The target is dihydroneopterin aldolase from Pseudomonadota: MDIIFLREVRADTVIGVYDWERKAAQTIEIDLEIGIPSDTPCHSDDIGDTIHYGVVVERLRQSLEEQHFLLLEALAEHIAQMVREEFGAPWVRVAVTKLGILPGVKRVGVQIERGHRPN

The starting nanobody, numbered sequentially along its chain: EVQLVESGGGLVQPGGSLRLSCAASGSLRGIVLKAWYRQAPGKGRELVAGIWDNGRINYADSVKGRFTISRDNAKNTLYLQMNSLRPEDTAVYYCAFVKQIDGTPRYKFYWGQGTLVTVSS

All structures and binding outcomes here are computed predictions, not experimental measurements.

## Round 1: Tyr107→Phe

Tyr107→Phe, in the binder's CDR3, scores level with the starting design, which remains the baseline. Both rings rest on Gly54 and Val55 in a target helix. Glycine has no side chain and valine is nonpolar, so the ring probably supplies the useful contact, with the hydroxyl adding little.

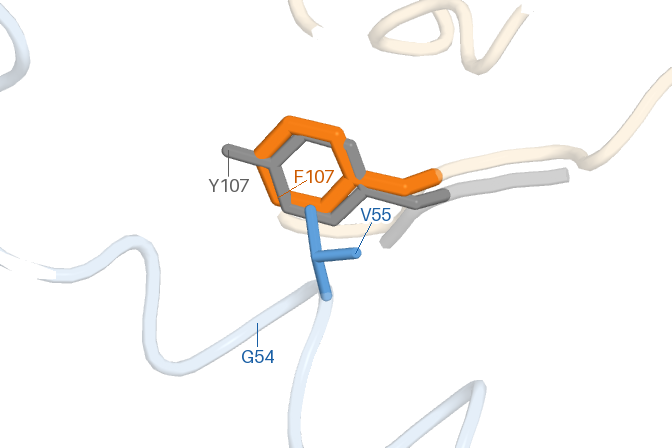
Tyr107→Phe beside target Gly54 and Val55, with the old side chain gray, the new one orange and target residues blue. Here and below, any dashes link polar atoms that lie close in one sampled model; a bond that most other predictions lack is treated as absent in the text.

## Round 2: Asp53→Ser

Asp53→Ser, in CDR2, is predicted to strengthen binding and becomes the baseline. The aspartate only grazes target His52, and the serine only grazes target Gly48, while binder Trp52 loses its packing on target Val55. These contacts don't explain the gain, though shedding a negative charge near an acidic stretch of the target may help.

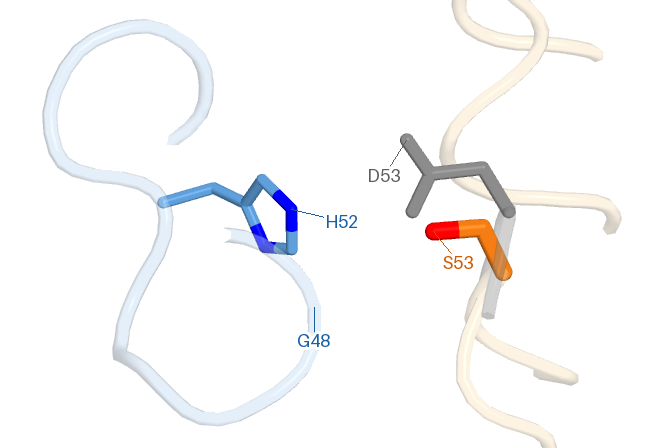
Asp53→Ser with target Gly48 and His52.

## Round 3: Asn54→Glu/Tyr107→Asp

Asn54→Glu/Tyr107→Asp scores far below the baseline and is discarded. No reliable complex emerges, so only the old contacts can guide us. In CDR2, Asn54 lies against target Gly48 and hydrogen-bonds to its backbone, while Tyr107 covers target Gly54 and Val55. Carboxylates are costly to strip of water, and either could be responsible.

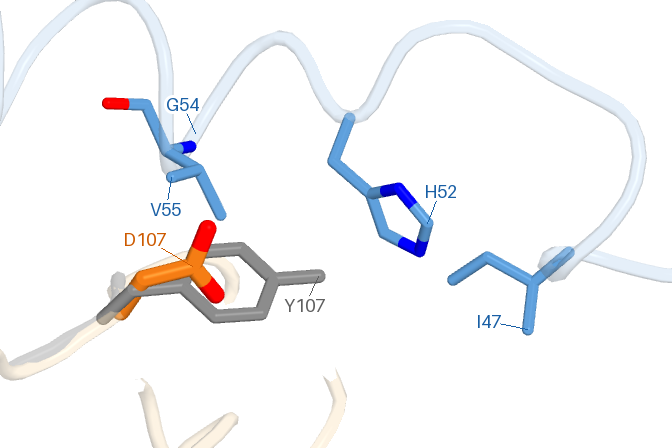
Tyr107→Asp, laid onto the earlier design's pose, with target Ile47, His52, Gly54 and Val55.

## Round 4: Ser53→Phe/Asn58→Gly

Ser53→Phe/Asn58→Gly, both in CDR2, is computed to be strongly unfavorable, and the baseline stands. The binder's placement becomes uncertain. Glycine cannot reproduce the side-chain hydrogen bonds from Asn58 to the backbone of target Glu85 and Glu86, and phenylalanine adds bulk where serine just brushes target Gly48. Their effects cannot be separated.

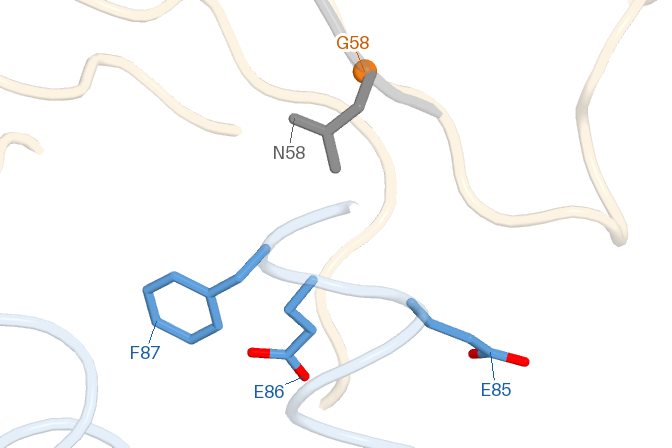
Asn58→Gly, laid onto the earlier design's pose, with target Glu85, Glu86 and Phe87.

## Round 5: Tyr107→Leu

Tyr107→Leu is predicted to weaken binding and is not kept. Leucine still covers target Gly54 and Val55 and also reaches target His52. Around target Val55, binder Trp52 regains contact while binder Val98 loses it. Nothing here clearly accounts for the drop, but it suggests that nonpolar character alone is not enough and shape matters too.

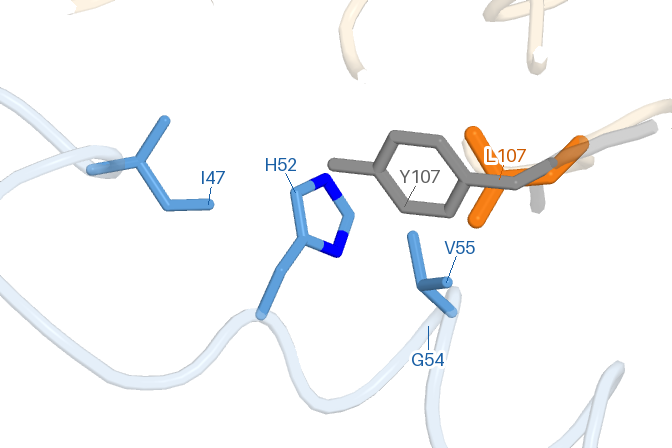
Tyr107→Leu with target Ile47, His52, Gly54 and Val55.

## Round 6: Tyr107→Asn

With Tyr107→Asn, the design scores far below the baseline, which is retained. The binder no longer settles into a dependable pose. Asparagine is close to leucine in size but polar, and the likely difficulty is that target Gly54 and Val55 offer its amide no side-chain partner to replace water.

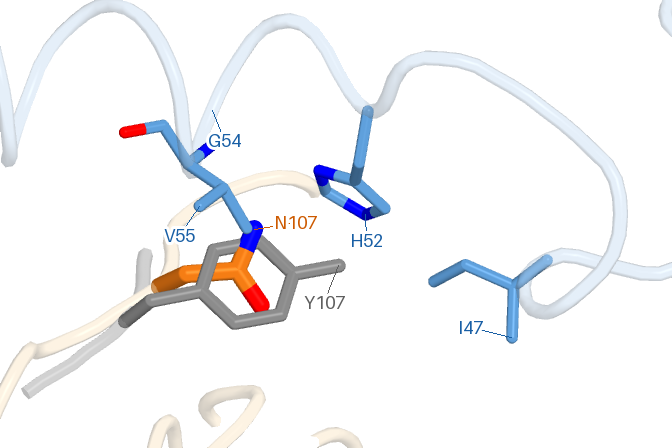
Tyr107→Asn with target Ile47, His52, Gly54 and Val55.

## Round 7: Asn54→Leu/Phe109→Met

Asn54→Leu/Phe109→Met is predicted to weaken binding sharply and is dropped. The model cannot place this variant with confidence. Leucine's side chain cannot make Asn54's hydrogen bond to the target Gly48 backbone. In CDR3, flexible methionine replaces a flat ring lying across target Val55, Glu58 and Arg59. Either loss could matter.

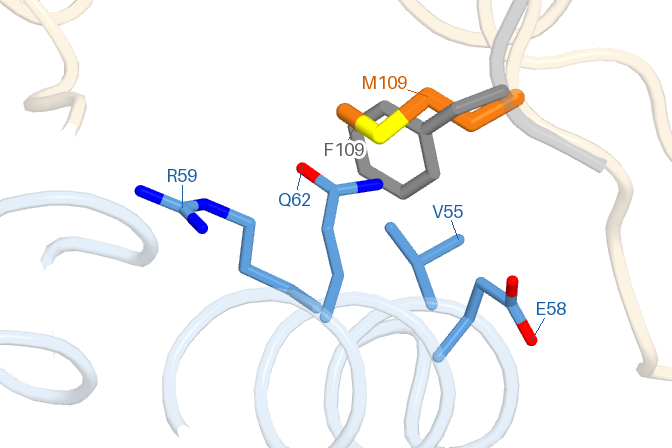
Phe109→Met, laid onto the earlier design's pose, with target Val55, Glu58, Arg59 and Gln62.

## Round 8: Asn58→Arg/Gln100→Glu

Asn58→Arg/Gln100→Glu is computed to be favorable, and both edits enter the baseline. Where asparagine bonds to the backbone of target Glu85 and Glu86, arginine bonds to that of Arg84 and Glu85 and lies against target Phe87 and Gly88. Exposed carbonyls at a helix end are natural partners for its positive guanidinium group.

CDR3 position 100 has no persistent target contact before or after. Elsewhere, binder Trp52 returns to target Val55, and Tyr107 now packs against and hydrogen-bonds to target His52. This comparison alone cannot divide the credit.

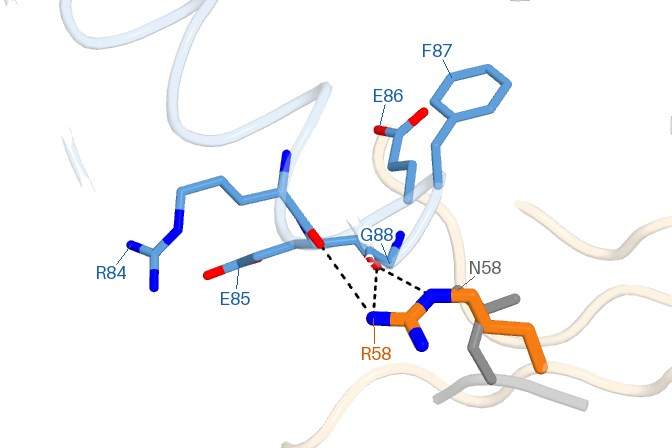
Asn58→Arg with target Arg84, Glu85, Glu86, Phe87 and Gly88.

## Round 9: Tyr107→Asn

Tyr107→Asn, now on the updated baseline, is again computed to be strongly unfavorable and is rejected. The tyrosine it removes engages target His52 as well as Gly54 and Val55, and no credible pose replaces that arrangement. The edits at binder positions 58 and 100 evidently cannot compensate.

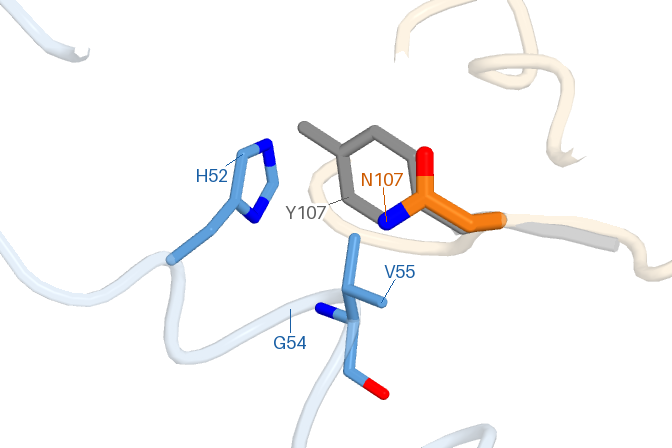
Tyr107→Asn, laid onto the earlier design's pose, with target His52, Gly54 and Val55.

## Round 10: Arg58→Asn

The reversion Arg58→Asn scores below the baseline, so arginine stays. Asparagine bonds only to the backbone of target Glu86, giving up the bonds to Arg84 and Glu85 and the packing on Phe87 and Gly88. Binder Asp61 also ends up near target Glu85, a potentially repulsive pairing. Because Glu100 is unchanged, this isolates a predicted benefit from Arg58, plausibly through its reach and charge.

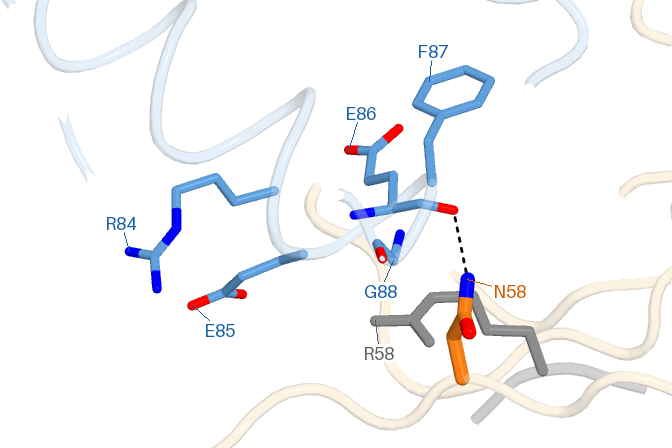
Arg58→Asn with target Arg84, Glu85, Glu86, Phe87 and Gly88.

## Round 11: Arg58→Tyr/Tyr107→Pro

Arg58→Tyr/Tyr107→Pro is predicted to weaken binding, leaving the baseline in place. Tyr58 keeps a bond to the target Glu85 backbone and leans on Glu86, but lacks arginine's contacts with target Arg84, Phe87 and Gly88. Pro107 still covers target Gly54 and Val55 but lets go of His52.

Binder Glu100 picks up a hydrogen bond to target His52, and binder Pro105 meets target Tyr53. These additions apparently fall short, though neither edit can be blamed individually.

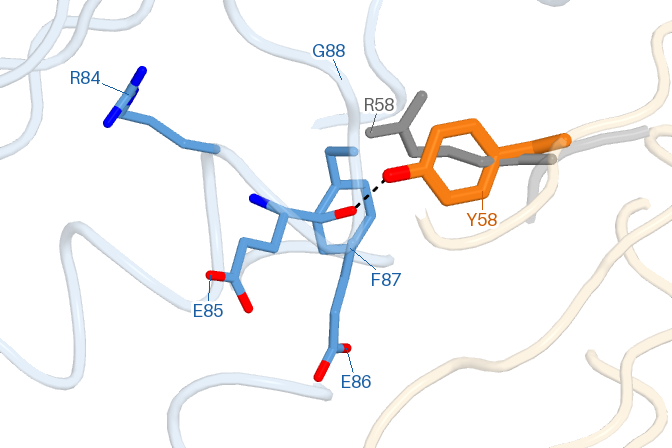
Arg58→Tyr with target Arg84, Glu85, Glu86, Phe87 and Gly88.

## Round 12: Trp52→Asn/Tyr107→Arg

Trp52→Asn/Tyr107→Arg scores far below the baseline and is set aside. Its docking is too uncertain to read new contacts. In the baseline, CDR2's Trp52 spans target His52, Val55 and Phe87, and Tyr107 shares the first two. Replacing both rings with polar or charged groups probably dismantles this nonpolar cluster.

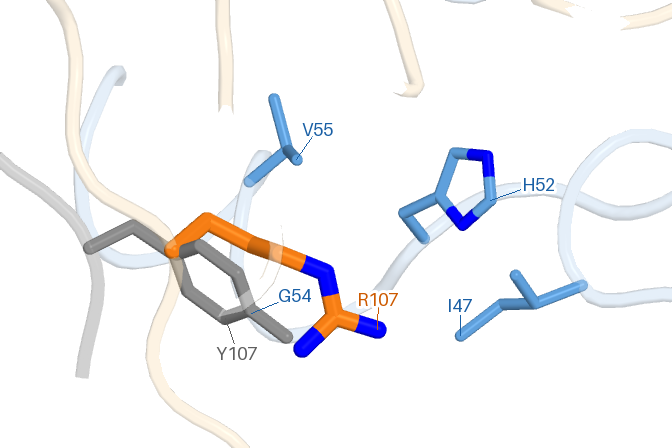
Tyr107→Arg with target Ile47, His52, Gly54 and Val55.

## Round 13: Tyr107→Gln

Tyr107→Gln is predicted to weaken binding greatly and is not adopted. Glutamine could in principle hydrogen-bond to target His52 as tyrosine does, yet no trustworthy pose appears. As with asparagine, an amide seems a poor cover for target Gly54 and Val55, even with extra length.

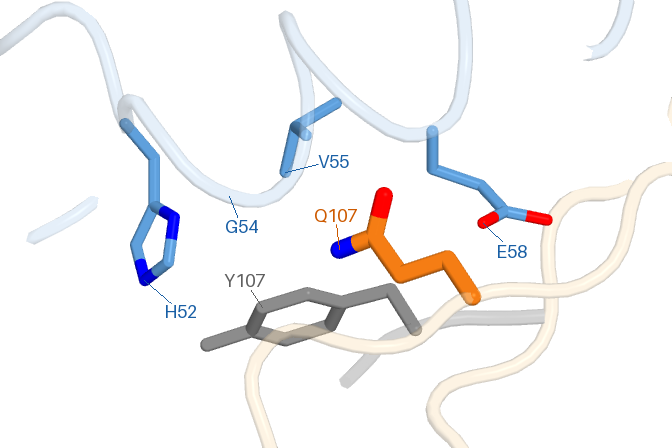
Tyr107→Gln with target His52, Gly54, Val55 and Glu58.

## Round 14: Tyr107→Gly

Tyr107→Gly is computed to be highly unfavorable, and the baseline holds. The binding mode is again unresolved. Glycine leaves no side chain to meet target His52, Gly54 or Val55 and may loosen CDR3, suggesting that the position needs some nonpolar bulk beyond simply lacking a polar group.

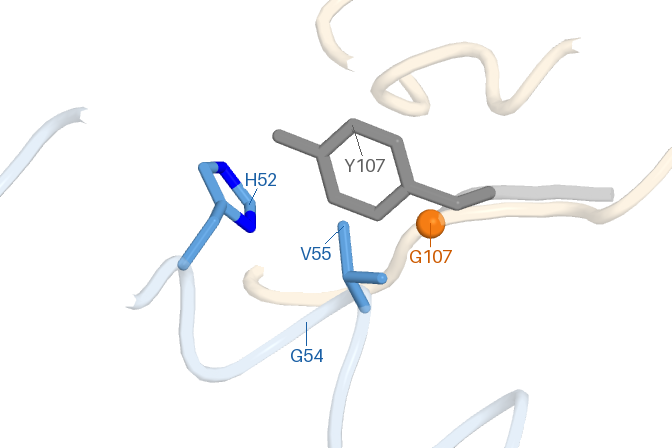
Tyr107→Gly with target His52, Gly54 and Val55.

## Round 15: Arg56→Asn

Arg56→Asn, in CDR2, leaves predicted binding essentially unchanged and is not carried forward. Arginine skims target Gly48 and Thr50, and asparagine skims only Gly48. Such marginal contact fits a position that tolerates a shorter, neutral side chain.

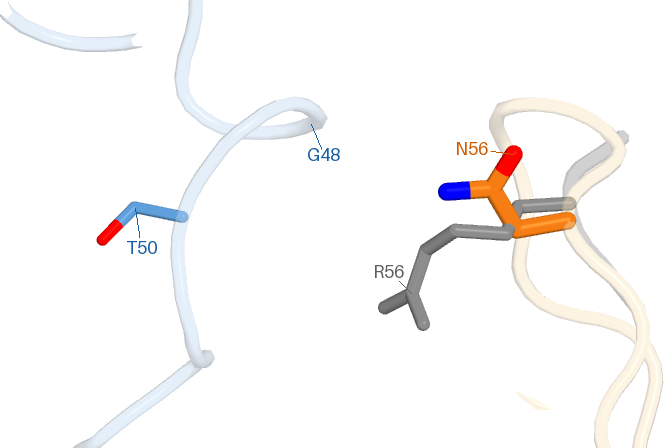
Arg56→Asn with target Gly48 and Thr50.

## Round 16: Tyr107→Val

Tyr107→Val scores above the baseline and replaces it. Valine gives up the hydrogen bond and packing with target His52, keeps Gly54 and Val55, and adds target Glu58. Its compact shape, branched next to the backbone, may fit this helix face better than leucine or a ring.

The framework's contacts shift too. Binder Leu47 and Asp61 gain backbone hydrogen bonds to target Glu86 and Glu85, respectively, although Asp61 now sits near a like charge. Binder Val98 leaves target Val55, and binder Trp111 leaves target Gln62. Part of the gain may therefore come from a reseating of the nanobody.

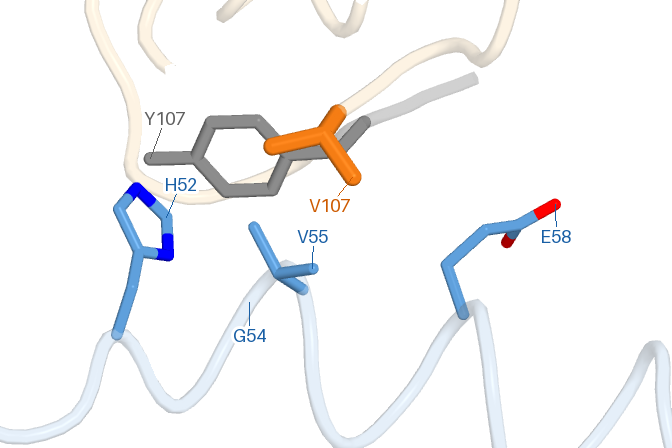
Tyr107→Val with target His52, Gly54, Val55 and Glu58.

## Round 17: Leu33→Ser

Leu33→Ser, in CDR1, is computed to be unfavorable, so leucine is retained. Leucine makes only glancing contact with target Val55, and serine makes no lasting contact at all. Binder Leu47 also loses its backbone hydrogen bond to target Glu86, hinting that Leu33 supports the surrounding interface indirectly.

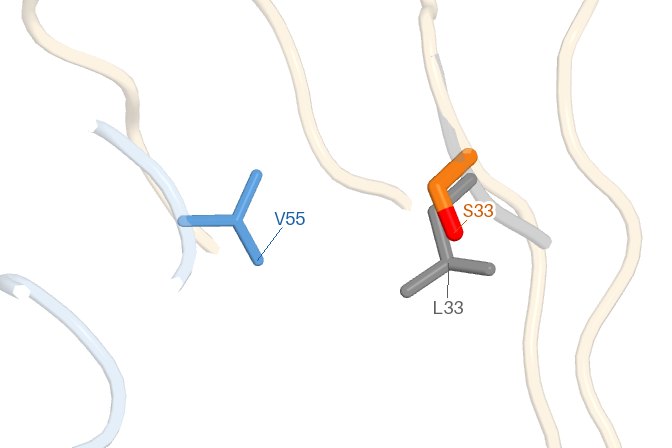
Leu33→Ser with target Val55.

## The best design and what the target favors

The best design, from round 16, carries Asp53→Ser/Asn58→Arg/Gln100→Glu/Tyr107→Val. It scores far above the start and has a confidently predicted interface: EVQLVESGGGLVQPGGSLRLSCAASGSLRGIVLKAWYRQAPGKGRELVAGIWSNGRIRYADSVKGRFTISRDNAKNTLYLQMNSLRPEDTAVYYCAFVKEIDGTPRVKFYWGQGTLVTVSS

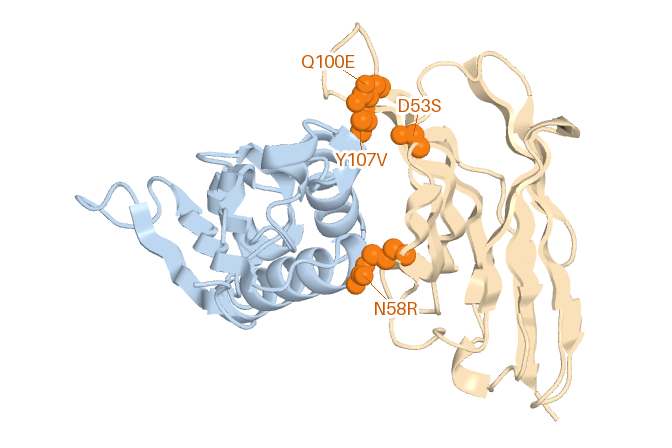
The whole final complex, with the target pale blue, the binder pale orange and side chains that differ from the start as orange spheres.

The predictions favor nonpolar cover around target Gly54 and Val55, supplied by binder Trp52, Val107 and Phe109. At binder position 107, valine does best, tyrosine and phenylalanine are serviceable, and leucine is poorer. At the helix end formed by target Arg84 to Gly88, they favor a long, positive hydrogen-bond donor, binder Arg58. At the edge, serine is preferred to aspartate at binder position 53, and leucine to serine at 33.

The framework provides contacts that no edit tests: binder Tyr37 on target Arg59, a salt bridge from binder Arg45 to target Glu66, and backbone bonds from binder Gly44 and Leu47 to target Gln67 and Glu86. Binder Glu100 bonds to target His52 in the final model, but its own contribution is unproven.

The predictions argue most clearly against amides or glycine at binder position 107. Charges there, and replacements for binder Trp52, Asn54 or Phe109, also look risky, although that evidence comes only from paired edits.